# Substitutions in a minibinder against a NIPSNAP domain protein

The target is a NIPSNAP domain-containing protein from Chloroflexota, and the sequence used here may represent one domain of it.

Target sequence: MTPSTTTPQHTQESPVIHEFRTYDLKPGSIGAYIHRVADVIEERQKLSPLVGYFYTEIGRLNRVLHIWQYDSVEHRNEMRAAAVAGGNWPPKTHELIEHQYSEIFVPATFLPPLEIERKIGPIFEMRAYTLQPQTTPAWMEAWGQKIKERMELSQPVGIWTSELGQLNRWWHMWSYESWEHRTEARKKFAEIGWPPSSGSLPMAQENMLYNAMPFSPVQ

The site has two main parts. A helical stretch of the target, from Ile30 to Glu42, offers small or nonpolar residues such as Gly31, Ala32, Ile34 and Ala38 alongside the polar His35, Arg36, Asp39 and Glu42. The other part consists mostly of loops, including Lys119 to Pro122, Pro214, Phe215 and the terminal Gln219, with Tyr55 and Ala212 contributed by strands.

The binder is a helical minibinder of 68 residues that meets the target with its first and third helices.

Starting sequence: SNMTKLQIYFKARSMAEELFEKGFTYAEAKEKILDYMRNVEKISERDENRLRAVLGDMLAYVDKERKQ

Structure prediction before any mutation:
């Protein structure tokens, strides 16, 4: 909806949000899912930026993750309503899905604006941490001091903190050109002081390896 | 080749539909698609590896859909 003259005027730029949509599919459904999304995703991408679209190779199998950038929750709601009204969204995948989750994340403050359509894979490792409450600012500061050195080893798809949904999330996805690249990068962590000391340990950690969907802008 | 990963996927899917209609097996279709992409479209090794990541699930679905 176009704002009227009564809309409050913003005096500073608001940060973008990233909506993480995580679907757990019935076993055996990945091929059908990819097939049906591929038919409609190009039209959907005209409405709002797709950051990346992935499915697990290692870790929790049959999981899909797709990440969308919006200016705000209101913008997200408007764009999703427009997609449905256009008649080509959502894809016909409802019978393939056992569970769906939507969570709002914010990109870490020390990263530049996300550059979409990067060929930085094909290996993508999500490292999903849950931090102790009230420790995220220290993690943000510590990682900000070392991120440039880490990015020389491989590129992040993103580093995110939770905004809405499960709280205290510190999620970071890294790309590698090969398994050998990942091995060599990790051998250099001690040399560059990675990971930096944030003053606390995470409460939980898991990782997953993702394949990019054929229609993912990050490949 | 200047094909995007999505263009490669759609081409592979179209080939799978045609090959299964002609009676080729899963294994034969897989090999023919990879040979075509490598030797005719001359996609990079990186793009071939990206295709391989989805190819098996795509072939299984296309084959199953035809039989229904």

All structures and outcomes here are computed rather than measured, so the effect of each substitution is a prediction.

## Step 1: R50F + Y61R

Were the binder to carry R50F + Y61R, how would it fare relative to the starting design? It would likely bind far worse.

Both positions lie on binder helix 3. Arg50 rests against the target's Gln219 and hydrogen-bonds to its backbone, while Tyr61 covers the target's Gly31, Ala32 and His35 and hydrogen-bonds to Arg36. The variant cannot be placed reliably, so its contacts are unknown. Phenylalanine lacks arginine's hydrogen-bonding groups, and a new arginine could be repelled by the target's Arg36, but this pair cannot separate the two effects. The starting design stays.

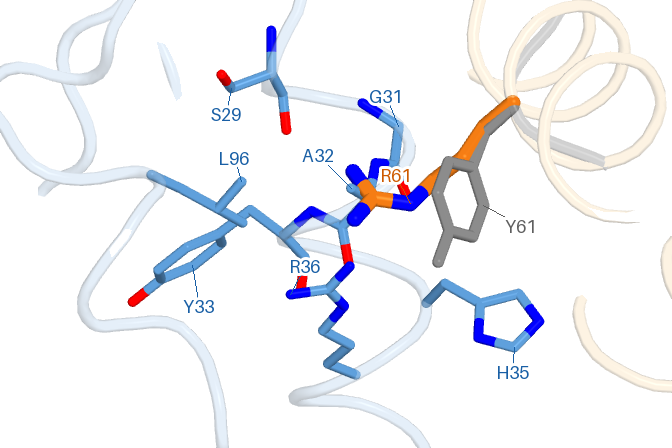
Y61R is laid onto the earlier design's pose, with the old side chain gray, the new one orange, and target residues including Gly31, Ala32, His35 and Arg36 blue. In every panel, a dashed line is a polar contact in that particular model; the text goes by what most predictions agree on, which may be fewer bonds.

## Step 2: R50F

What happens to affinity when R50F is introduced alone? Predicted affinity falls sharply.

With the binder's Tyr61 intact, there is still no dependable model of the complex. R50F is therefore enough to damage this design, plausibly because it removes the hydrogen bond to the backbone of the target's Gln219. This tells us nothing about whether Y61R is harmless. The substitution is set aside.

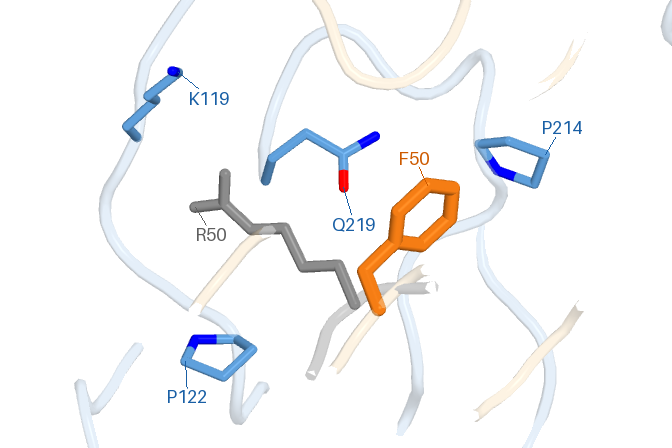
R50F is shown with target residues Lys119, Pro122, Pro214 and Gln219.

## Step 3: K5R + R13K

Is the K5R + R13K variant likely to gain or lose affinity? It is predicted to lose a great deal.

On binder helix 1, Lys5 lies against the target's Pro214 and Gln219, with hydrogen bonds to Gln219 and the Ala212 backbone. Farther along, Arg13 leans on the target's His35, hydrogen-bonds to its side chain and backbone, and forms a salt bridge with Asp39. Both substitutions preserve positive charge, yet the variant's position becomes uncertain, suggesting that side-chain shape matters at one or both sites. Neither is kept.

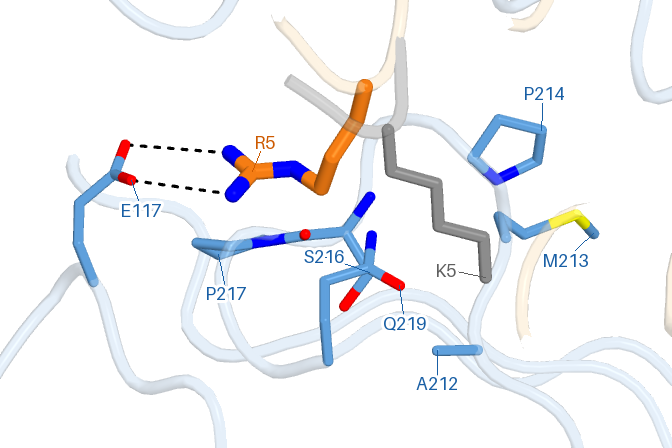
K5R is shown with target residues including Ala212, Pro214 and Gln219.

## Step 4: R13K

How does R13K affect the thermodynamic favourability of binding? It is predicted to go down steeply.

This isolates half of the previous pair, and again no trustworthy arrangement emerges. Arginine's flat guanidinium group donates hydrogen bonds in several directions, whereas lysine ends in a single amino group. A reasonable inference is that lysine cannot engage the target's His35 and Asp39 together in the same way. The binder retains Arg13.

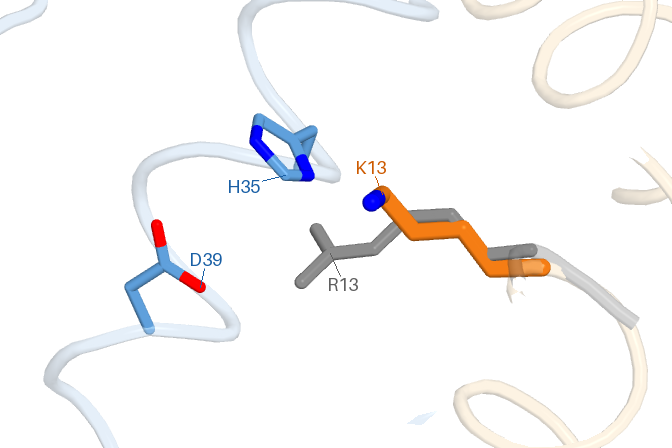
R13K is shown beside the target's His35 and Asp39.

## Step 5: Y9T

How does Y9T stack up against the best design so far? It falls far behind in predicted binding.

Tyr9, on binder helix 1, touches Ile34 and Ala38 of the target helix as well as Pro214 in the loop, spanning both parts of the site. The variant's contacts cannot be read with confidence, but threonine is probably too short to fill that space, and its branched side chain is less suited to a helix. Tyr9 stays.

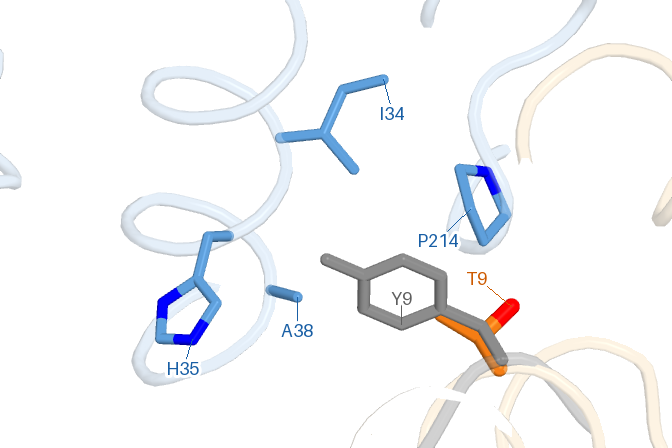
Y9T is laid onto the earlier design's pose among the target's Ile34, His35, Ala38 and Pro214.

## Step 6: E41I + Y61E

Is binding lost, preserved or gained with E41I + Y61E? Predicted binding declines.

Glu41, on binder helix 2, has no consistent contact with the target, whereas Tyr61 lies across the target helix. Glutamate might in principle pair with the target's Arg36, but it lacks a broad ring, and the modelled complex is too uncertain to show any such pairing. Y61E is the likelier cause, although E41I could affect the binder's own structure. Both are dropped.

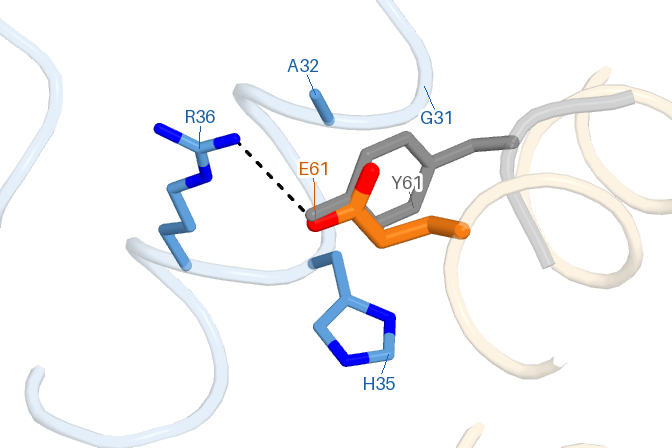
Y61E is shown with the target's Gly31, Ala32, His35 and Arg36.

## Step 7: R13S + Y61T

Were the binder to carry R13S + Y61T, how would it compare with the best design so far? It would likely bind much worse.

The binder's Arg13 and Tyr61 both touch the target's His35, from different helices. Serine cannot form the salt bridge to the target's Asp39, and threonine offers much less surface than tyrosine. Either loss could explain why the variant finds no well-defined position. The starting design remains the best so far.

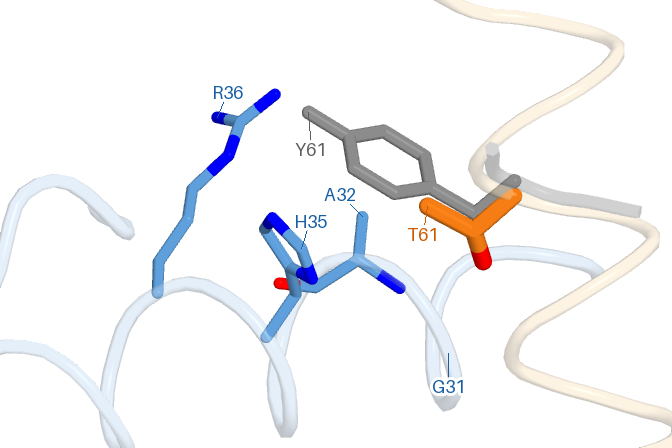
Y61T is shown near target residues Gly31, Ala32, His35 and Arg36.

## Step 8: K5H

What happens to affinity when K5H is introduced? Predicted affinity rises greatly.

The binder's His5 still lies against the target's Gln219, but it gives up lysine's hydrogen bonds and its contact with Pro214. Meanwhile Arg46, on binder helix 3, gains a hydrogen bond to the Gln219 backbone. The compact ring may let the target's tail settle more comfortably against the binder, though the contacts do not fully explain so large a gain. K5H is carried forward.

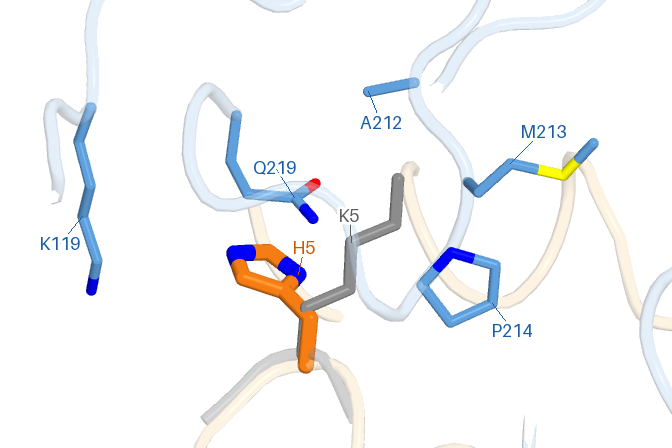
K5H is shown with target residues including Ala212, Pro214 and Gln219.

## Step 9: Y9S + F10W

Is adding Y9S + F10W likely to raise or lower affinity? A large loss is expected.

On binder helix 1, serine removes the Tyr9 ring that spans the site, while tryptophan enlarges Phe10, which touches the target's Ala38. The prediction does not settle on a bound arrangement. The result resembles that of Y9T, making the missing tyrosine a plausible cause, but crowding by tryptophan cannot be excluded. Neither substitution is kept.

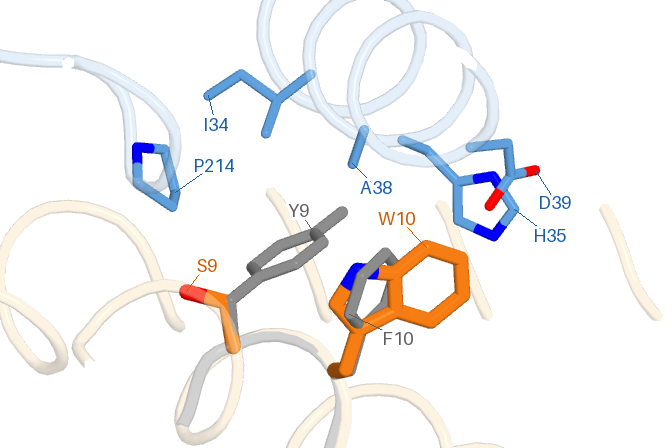
Y9S + F10W is laid onto the earlier design's pose beside the target's Ile34, His35, Ala38, Asp39 and Pro214.

## Step 10: R50F

How does R50F affect the favourability of binding in the design carrying His5? It is predicted to go up.

In this background, the binder's Arg50 touches the target's Pro122 and hydrogen-bonds to the Ala212 backbone. Phe50 instead sits against the target's Pro214, which loses its contact with the binder's Val54. Aromatic rings often pair well with proline.

The same substitution is strongly unfavourable in step 2, and the only sequence difference is K5H. One interpretation is that once the binder's Arg46 holds the target's Gln219 backbone, position 50 is free to take a nonpolar role. The best design so far now carries K5H + R50F.

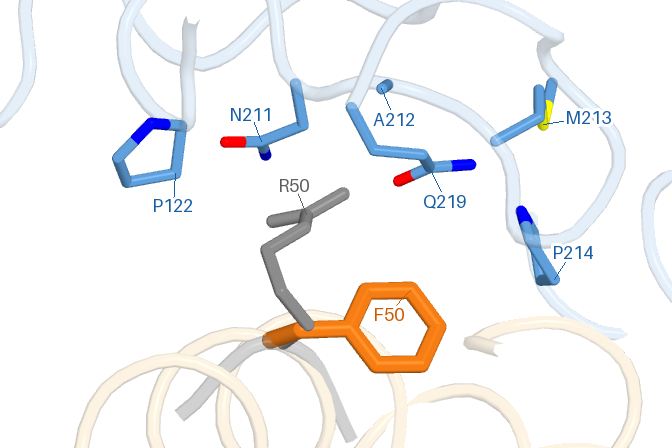
R50F is shown with target residues including Pro122, Ala212, Pro214 and Gln219.

## Step 11: F10Y

How does F10Y stack up against the best design so far? The two are roughly level in predicted binding.

The binder's Tyr10 keeps phenylalanine's contact with the target's Ala38 and adds hydrogen bonds to that residue's backbone and to Asp39. Elsewhere, binder Arg46 gains contact with target Lys119, while binder Tyr9 loses contact with Ala38. The new hydrogen bonds may do little more than replace bonds to water. F10Y is not carried forward.

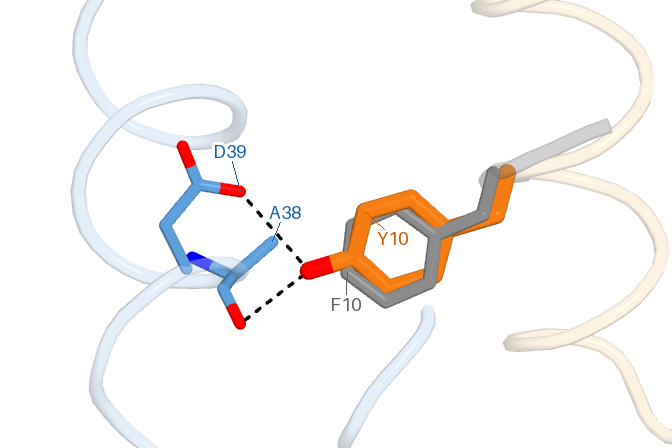
F10Y is shown beside the target's Ala38 and Asp39.

## Step 12: R46T + Y61S

Is binding gained, preserved or lost with R46T + Y61S? Predicted binding declines sharply.

The binder's Arg46 hydrogen-bonds to the target backbone at Gly121 and Gln219, whereas Thr46 makes no lasting contact. Binder Ser61 still touches the target's Gly31 and bonds to the Ala32 backbone, but it loses tyrosine's packing against Ala32 and His35 and its hydrogen bond to Arg36. Both parts of the site lose contacts, so this step alone cannot assign the cause. The pair is rejected.

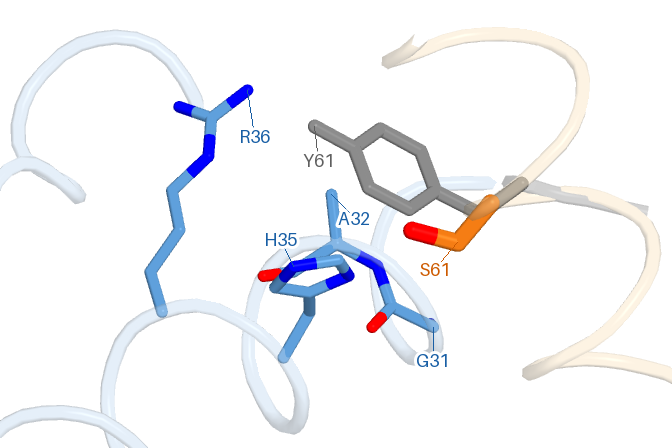
Y61S is shown with the target's Gly31, Ala32, His35 and Arg36.

## Step 13: R46D

Were the binder to carry R46D, how would it fare? It would likely bind on par with the best design so far.

The binder's Asp46 has no persistent partner on the target. Arginine's backbone hydrogen bonds disappear, but so does its positive charge near the target's Lys119, and these effects may cancel. Arg46 thus appears dispensable in this design. That points toward Y61S as the main problem in step 12, although threonine and aspartate need not behave alike. With no gain, Arg46 stays.

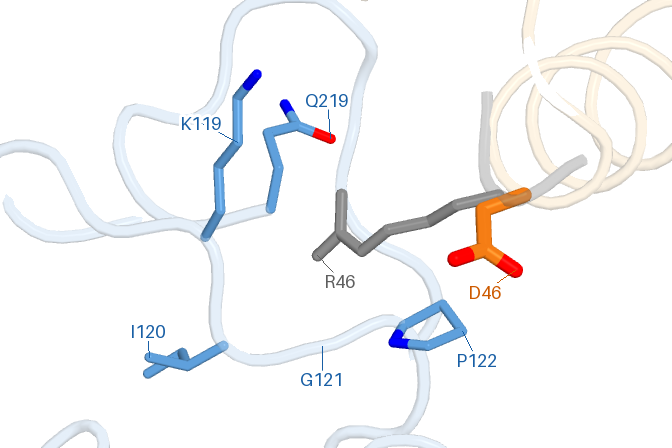
R46D is shown with target residues Lys119 to Pro122 and Gln219.

## Step 14: R13Y

What happens to affinity when R13Y is introduced? Computed affinity falls a long way.

The binder's Tyr13 still rests on the target's His35, but it loses arginine's hydrogen bonds there and the salt bridge to Asp39. Binder Tyr9 shifts its hydrogen bond from the His35 backbone to the side chain and leaves Ala38, while binder Tyr61 loses its bond to target Arg36. Packing alone seems insufficient at position 13, just as charge alone does with lysine. Arg13 is retained.

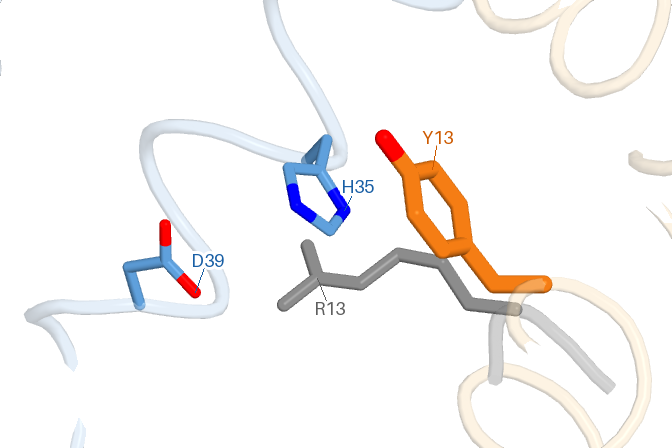
R13Y is shown beside the target's His35 and Asp39.

## Step 15: F10K + E65L

Is the F10K + E65L variant likely to gain or lose affinity? It is predicted to gain.

Like phenylalanine, the binder's Lys10 lies against the target's Ala38, but it also hydrogen-bonds to that backbone and forms a salt bridge with Glu42. On binder helix 3, Glu65 has no regular contact, and Leu65 only grazes the target's His35. Binder His5 gains contact with target Pro214, while binder Arg13 loses its bond to the His35 side chain.

The salt bridge is an attractive explanation, since neither phenylalanine nor tyrosine can make it. Leucine could also help by favouring the helix, and neither substitution is tested alone. Both are carried forward.

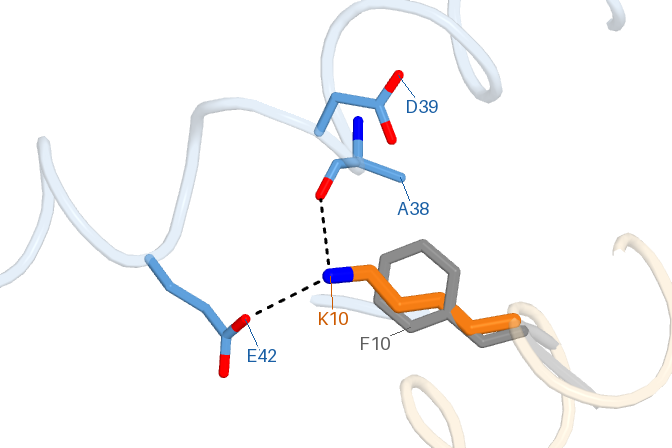
F10K is shown with the target's Ala38, Asp39 and Glu42.

## Step 16: R13Q

How does R13Q affect the favourability of binding? It is predicted to drop steeply.

The binder's Gln13 hydrogen-bonds to the side chain of the target's His35, but loses arginine's packing, its backbone hydrogen bond and its salt bridge with Asp39. On the same helix, Leu6 parts from the target's Glu42 and Phe215, and Tyr9 loses its bond to the His35 backbone. New contacts from binder Arg46 to target Lys119, and from the binder's Ala53 backbone to target Tyr55, apparently do not compensate. Arg13 may help seat the whole first helix, and it stays.

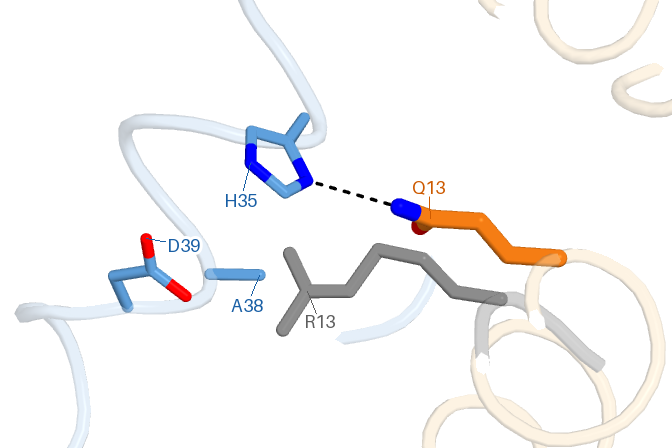
R13Q is shown with the target's His35, Ala38 and Asp39.

## The resulting design

The best design overall carries K5H + F10K + R50F + E65L. It is predicted to bind far better than the starting design, and its interface is modelled with confidence.

Final sequence: SNMTHLQIYKKARSMAEELFEKGFTYAEAKEKILDYMRNVEKISERDENFLRAVLGDMLAYVDKLRKQ

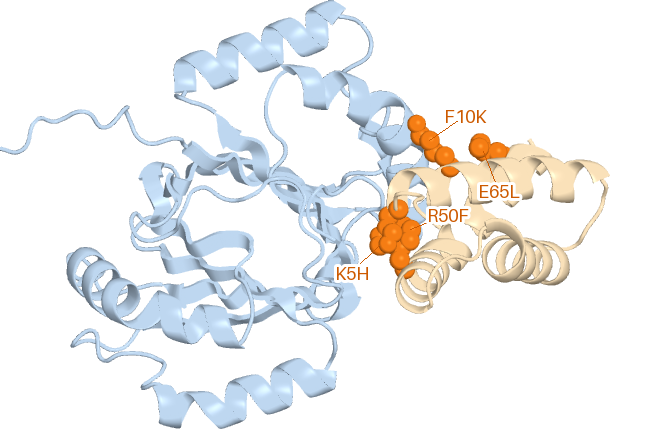
The whole final complex shows the target in pale blue and the binder in pale orange, with side chains that differ from the start as orange spheres.

## What this target wants from a binder

Along the target helix, the predictions favour arginine at binder position 13, where it combines packing and hydrogen bonding at His35 with a salt bridge to Asp39. They also favour tyrosine at position 9, bridging that helix and the target's Pro214. Tyrosine appears preferred at position 61, over the target's Gly31, Ala32 and His35, though every replacement there comes with another substitution. Lysine at position 10 suits the target's Glu42, with its benefit seen only alongside Leu65.

Near the target's Pro214 and Gln219, the predictions favour histidine at binder position 5 and, once that is present, phenylalanine at position 50. Position 46 tolerates a charge reversal. The changes to avoid are replacing Arg13, even with lysine, shrinking the tyrosines at positions 9 and 61, and introducing Phe50 while Lys5 remains.